Scientist: The target is a lactococcin 972 family bacteriocin from an unclassified Frigoribacterium.

Target sequence: MKILSRFTTGAVALALLATGTTAANAETLSATEGTTVEHGSVAVQPETEATTTSRDGRSLVVESSWTYGTKPRLYSNYFHRSRWHGSSVKTNAGRITQSANTRPGQWSYAYGIATPGRVDFAYYRITS

Starting minibinder: SLADFQEAVIQHLKHMGLTDEQIAAYKKEVAEAAGGKPTEEDMLKLMQKQMKKAAEEAEKAAQ

Here is the predicted structure of the unmutated complex.
């Protein structure tokens, strides 16, 4: 019940706009631009989602977590505990949306419009 | 700290469009997890559970 395209015929579209995370939360994207040191990519199959998590081998502390999928929209969201980072998506048609460079300990967010029945793409990057 | 990590997950859930009620459900599950001593992995697993549940509810509402 989070993104407009599938929920728009109901209260979800208005609730999403009222929560206004993309329009009202520019400060969560306030990060220093950086050169990519490491990155990853995946082909996002229709109607799928996934999360990949890495942790410090000596503890249960999460080092990074990458989640991506097509619902409620095409998304690629990435968290890294100790390094500056970002994420992005690319639709099947080639439209790219990139997160800002994001400080350690925060999630980056990248959203697009999932292409029905086709493969889209999700990315993460480490910039420090 | 665990509190900082939970806040980061809560901001993620807000950004993904979960309602205040759904976020409250997440917080309750975290507080009850592992006998009241959740790990960061527990918080991520519960995050994923709530995301999946919210997506399923949204699909049903769209039908």
């Amino acid at each position: 019940m989070k993104i407009l395209s599938r929920f728009t015929t109901g209260a979800v579209a208005l609730a999403l706009l009222a929560t206004g995370t993309t329009a009202a939360n520019a400060e969560t994207l306030s990060a220093t631009e950086g050169t990519t040191v490491e990155h990853g990519s995946v082909a996002v199959q229709p109607e799928t989602e996934a999360t990949t998590t890495s942790r410090d081998g000596r503890s249960l502390v999460v080092e990074s977590s990458w989640t991506y999928g097509t619902k409620p929209r095409l998304y690629s969201n990435y968290f890294h505990r100790s390094r500056w980072h970002g994420s992005s998506v690319k639709t099947n048609a080639g439209r790219i949306t990139q997160s800002a460079n994001t400080r350690p300990g925060q999630w980056s967010y990248a959203y697009g419009i999932a292409t029905p029945g086709r493969v889209d793409f999700a990315y993460y990057r480490i910039t420090s | 700290s665990l509190a900082d990590f939970q806040e980061a997950v809560i901001q993620h859930l807000k950004h993904m469009g979960l309602t205040d009620e759904q976020i409250a459900a997440y917080k309750k599950e975290v507080a009850e997890a592992a006998g009241g001593k959740p790990t960061e992995e527990d918080m991520l697993k519960l995050m994923q559970k709530q995301m999946k549940k919210a997506a399923e509810e949204a699909e049903k509402a769209a039908q």

Colleague: All structures and binding changes here come from computer predictions, not measurements.

Scientist: The first candidate puts isoleucine in place of Glu40, in the binder's third helix. The glutamate touches target Val61 and Val62, hydrogen-bonds to the Val62 backbone and forms a salt bridge with Arg81. How does the interaction change?

Colleague: It is predicted to be greatly diminished, with no reliable binding pose. Isoleucine can make neither polar contact, which probably explains the loss.

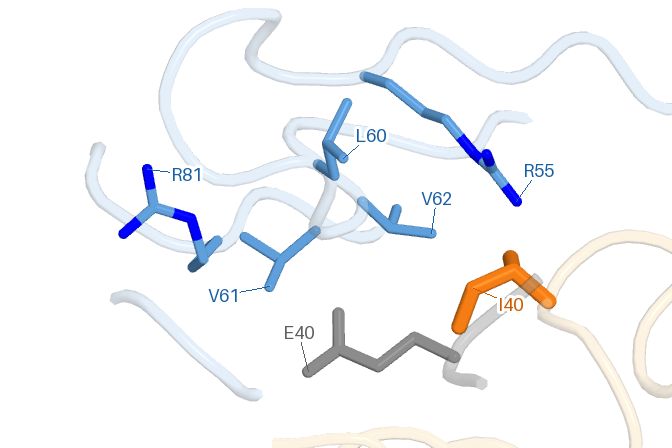
Isoleucine (orange) in place of binder Glu40 (gray), with target residues including Val61, Val62 and Arg81 in blue. Throughout, dashed lines are the polar contacts of just the one model drawn; the discussion ignores those that don't recur across predictions.

Scientist: Phe5, in the binder's first helix, rests against target Val62 and Phe79. How would binding shift with tyrosine in its place?

Colleague: It would likely weaken, and the modelled placement becomes uncertain. The added hydroxyl may suit this nonpolar patch poorly.

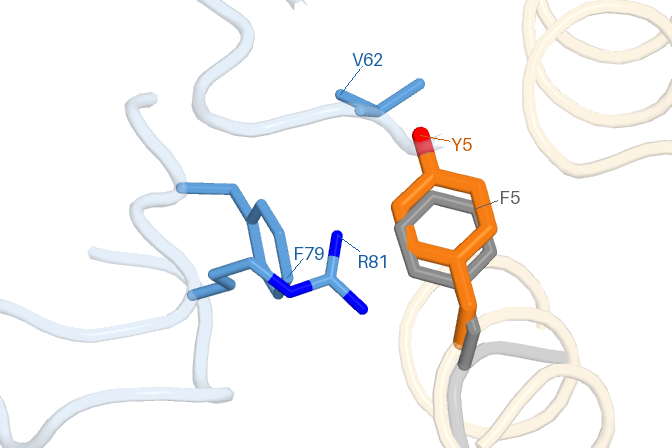
Tyrosine in place of binder Phe5, with target Val62, Phe79 and Arg81.

Scientist: On the same helix, His15 lies against target Tyr109 and Tyr111, with hydrogen bonds to Tyr111, including through backbone. Does phenylalanine in its place make a stronger binder than the baseline?

Colleague: No, it is predicted to be weaker, with no clear pose. Phenylalanine keeps a ring but lacks histidine's hydrogen-bonding nitrogens, which may matter here.

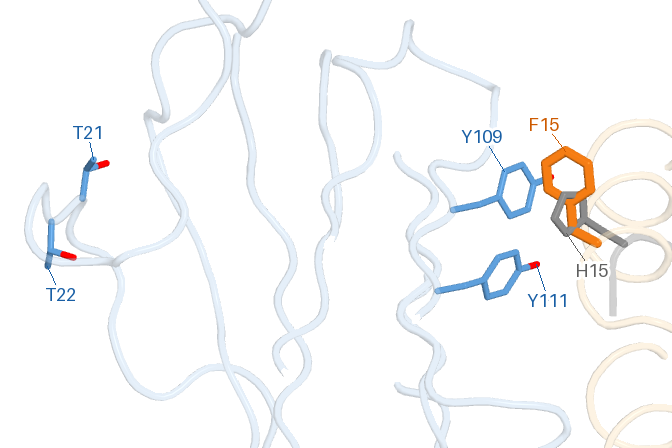
Phenylalanine in place of binder His15, with target Tyr109 and Tyr111.

Scientist: Arginine in place of His15, beside those same target tyrosines: keep or toss?

Colleague: Toss; predicted binding worsens, and no dependable pose emerges. Arginine can donate hydrogen bonds, but its length may put them in the wrong place.

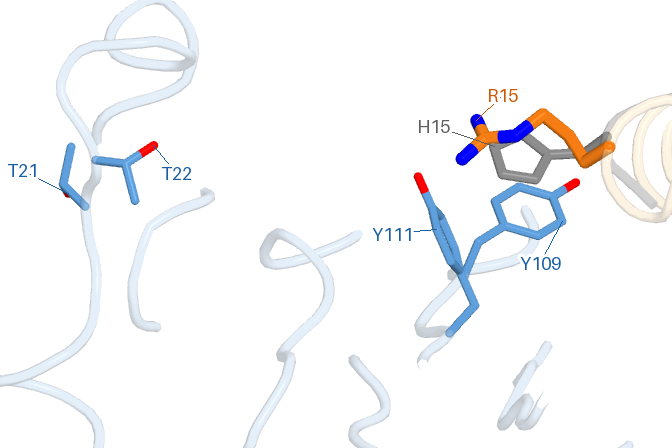
Arginine in place of binder His15, with target Tyr109 and Tyr111.

Scientist: Does the binder lose affinity with valine in place of His15 at that tyrosine pair?

Colleague: Yes, computed affinity falls, and the contacts are unclear. Valine offers neither a flat ring nor side-chain hydrogen bonds, and either could be missed.

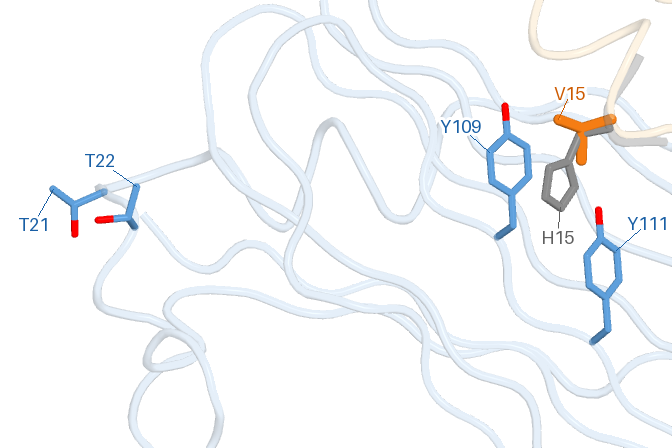
Valine in place of binder His15, with target Tyr109 and Tyr111.

Scientist: What does tyrosine in place of Glu40, the partner of target Val62 and Arg81, do to the interaction?

Colleague: The modelled interaction is sharply diminished, without a settled pose. A bulky, neutral ring presumably cannot stand in for the carboxylate that pairs with Arg81.

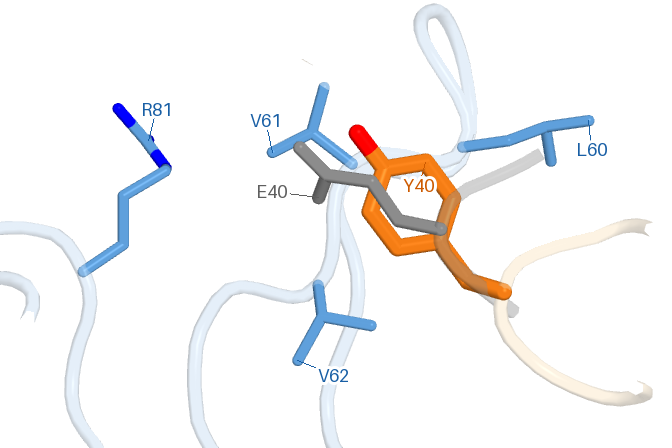
Tyrosine in place of binder Glu40, with target Val61, Val62 and Arg81.

Scientist: How would binding shift with aspartate in place of His15, against target Tyr109 and Tyr111?

Colleague: It is expected to weaken. The geometry is uncertain, but a short, charged side chain probably covers those aromatic rings poorly.

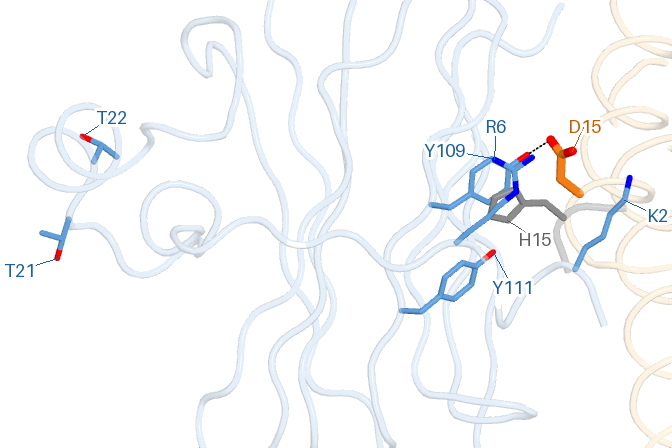
Aspartate in place of binder His15, with target Tyr109 and Tyr111.

Scientist: Is the binder stronger with arginine in place of Glu40, which pairs with target Arg81?

Colleague: No, weaker in the prediction, with no trustworthy pose. Losing the carboxylate is again the likely cause. Despite bringing like charges together, arginine costs less than isoleucine or tyrosine, for reasons that are unclear.

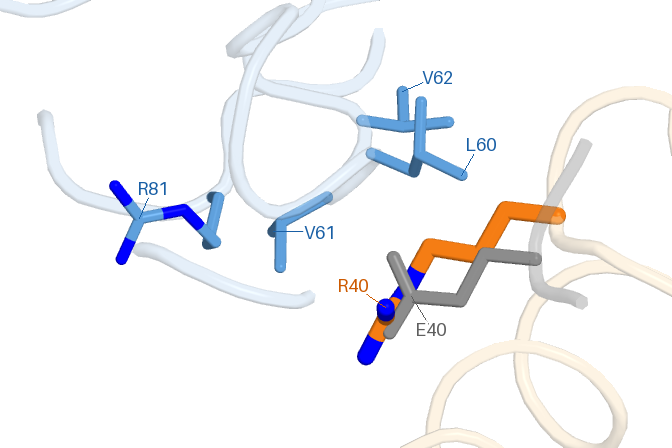
Arginine in place of binder Glu40, with target Val61, Val62 and Arg81.

Scientist: Next door, binder Glu41 touches target Arg55 and forms a salt bridge with it. Leucine in place of Glu41: keep or toss?

Colleague: Keep; predicted binding improves, and this becomes the baseline. The binder shifts, leucine meets target Arg55 and Leu60, and binder His12 stops packing against target Asn77. Nonpolar contact may be worth more than this salt bridge, though the shift complicates that reading.

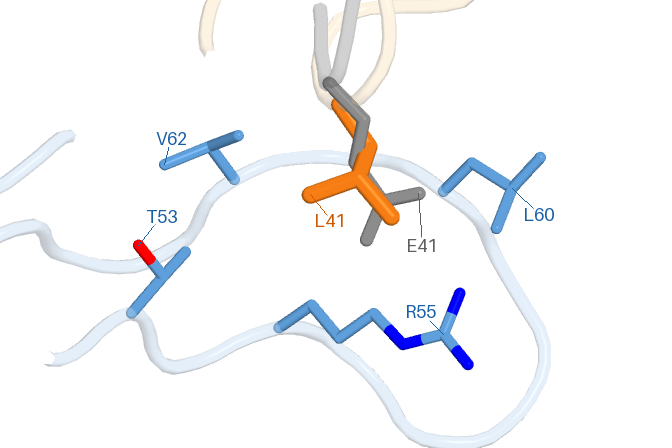
Leucine in place of binder Glu41, with target Arg55 and Leu60.

Scientist: Does that baseline lose affinity with asparagine in place of Phe5, the ring against target Val62 and Phe79?

Colleague: Yes, the computed loss is large, and no convincing pose remains. Tyrosine's milder penalty suggests that this patch prefers a large ring, ideally a wholly nonpolar one.

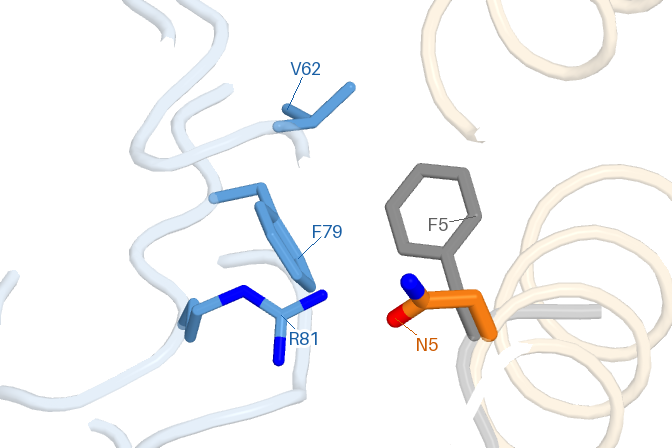
Asparagine in place of binder Phe5, overlaid on the baseline pose, with target Val62, Phe79 and Arg81.

Scientist: Ala58, in the binder's third helix, has no consistent contact with the target. How does glutamine in its place alter the interaction?

Colleague: The predicted interaction is enhanced, so Gln58 joins Leu41 in the baseline. Glutamine finds no lasting partner either, and binder Gln48 loses its contact with target Thr51. The contacts don't explain the gain.

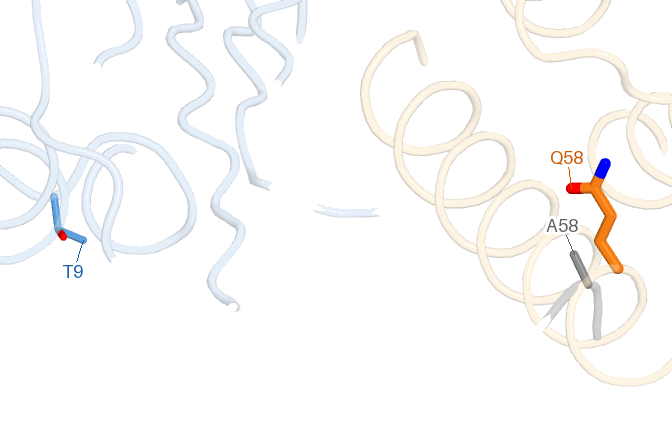
Glutamine in place of binder Ala58, with target Thr9.

Scientist: His12, in the binder's first helix, now sits against target Trp107 and Tyr109 and hydrogen-bonds to Tyr109. How would binding shift with asparagine in its place?

Colleague: It is predicted to strengthen greatly, and the mutation is carried forward. Asparagine keeps both aromatic neighbours and hydrogen-bonds to target Asn77 instead. Binder Ala8 and His15 gain backbone hydrogen bonds to target Trp107 and Tyr111, respectively. Binder Met16 reaches target Tyr75, while binder Leu41 leaves target Leu60. The smaller amide may let the helix seat more closely.

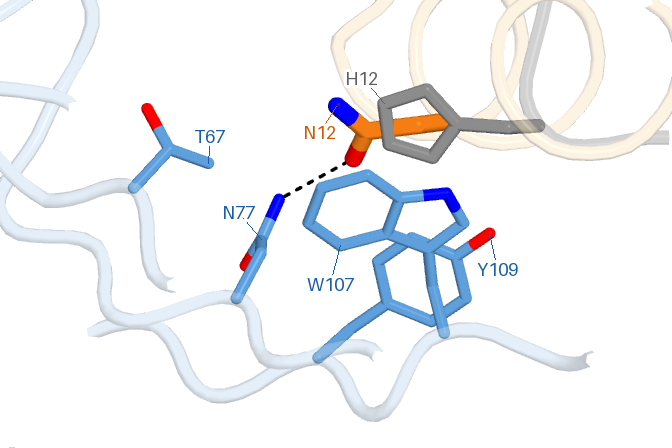
Asparagine in place of binder His12, with target Asn77, Trp107 and Tyr109.

Scientist: Lys45, in the binder's third helix, leans on target Phe7. Is a candidate with proline in its place stronger than the baseline?

Colleague: No, it is predicted to be about equivalent, so lysine stays. Proline still touches Phe7. Binder Leu41 trades target Phe7 for Arg55 and Leu60, binder Lys52 gains packing with target Glu49, and binder His15 loses packing with target Tyr111. These changes may cancel, although proline usually strains a helix.

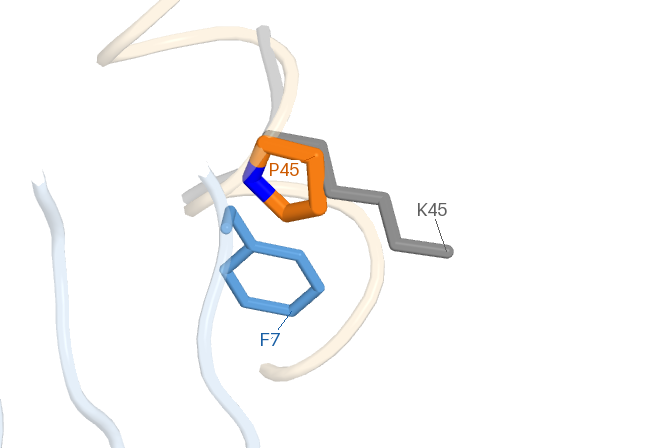
Proline in place of binder Lys45, with target Phe7.

Scientist: Binder His15 touches target Tyr109 and Tyr111 and hydrogen-bonds to the latter. Tryptophan in its place: keep or toss?

Colleague: Toss; modelled binding is far worse. Tryptophan touches both tyrosines and target Asn77, but the hydrogen bonds disappear. Binder Met16 also loses target Tyr111, binder Leu41 loses target Phe7, and binder Lys52 loses its salt bridge to target Glu49. As with the other replacements, histidine's combination of size and hydrogen bonding seems hard to match.

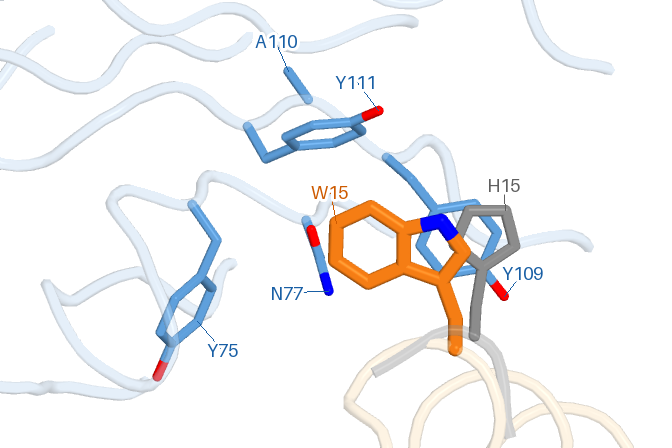
Tryptophan in place of binder His15, with target Asn77, Tyr109 and Tyr111.

Scientist: Gln48, in the binder's third helix, touches target Phe7 and hydrogen-bonds to its backbone. Is affinity lost with leucine in place of Gln48?

Colleague: Yes, predicted affinity drops. Leucine contacts target Phe7 and Thr51 but cannot make that hydrogen bond. Binder His15 loses packing and a hydrogen bond with target Tyr111, and binder Met47 loses target Thr67. The amide may help hold the wider interface in register.

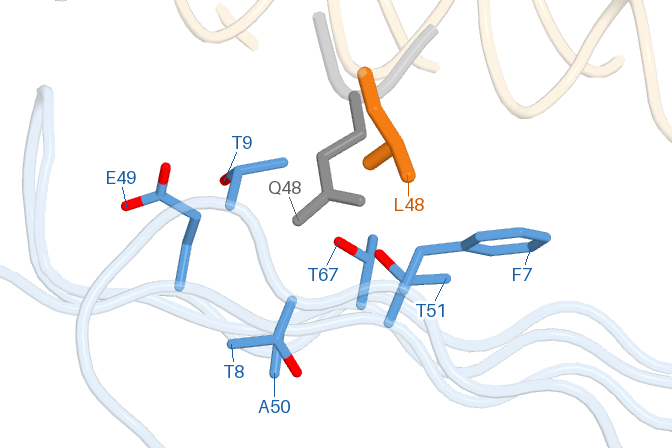
Leucine in place of binder Gln48, with target Phe7, Thr51 and Thr67.

Scientist: How does tryptophan in place of Gln48, that same partner of target Phe7, alter the interaction?

Colleague: The computed interaction is diminished. Tryptophan lies against target Glu49, Ala50, Thr51 and Thr67 instead, and binder His15 and Met47 suffer the same losses as with leucine. New packing apparently cannot replace glutamine's hydrogen bond.

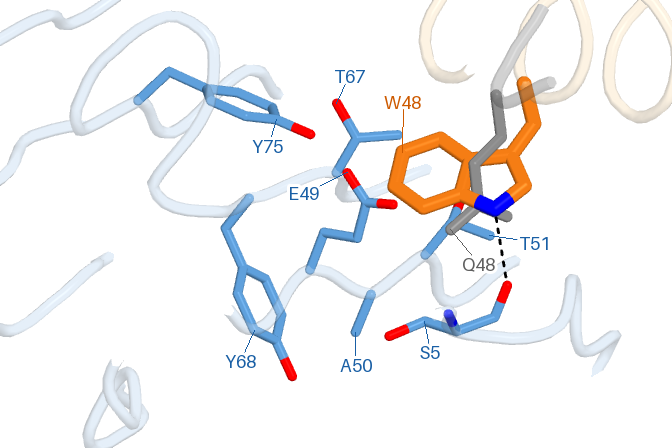
Tryptophan in place of binder Gln48, with target Glu49, Ala50, Thr51 and Thr67.

Scientist: Which candidate comes out best overall?

Colleague: The one combining leucine in place of Glu41, glutamine in place of Ala58 and asparagine in place of His12. It is predicted to bind far better than the start, with a confidently modelled interface.

Its sequence: SLADFQEAVIQNLKHMGLTDEQIAAYKKEVAEAAGGKPTELDMLKLMQKQMKKAAEEQEKAAQ

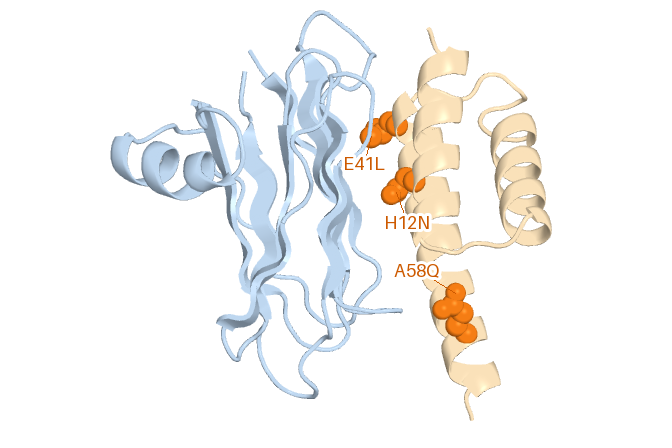
The final complex, with the target pale blue, the binder pale orange, and binder Asn12, Leu41 and Gln58 side chains as orange spheres.

Scientist: So what does this target want from a binder?

Colleague: On the binder's first helix, the predictions favor a nonpolar ring at position 5 against target Val62 and Phe79, a small amide at 12 bonding to target Asn77, and histidine at 15 against target Tyr109 and Tyr111.

On the third helix, they favor glutamate at 40 for target Arg81 and the Val62 backbone, and glutamine at 48 for the target's Phe7 backbone. Leucine is preferred to glutamate at 41, where it ends up against target Phe7, so salt bridges are not equally worth preserving. Glutamine at 58 helps without an evident contact, and proline at 45 brings no advantage.

The predictions argue against adding polarity at binder position 5, removing the carboxylate at 40, replacing the histidine at 15, or trading the hydrogen bond at 48 for hydrophobic bulk.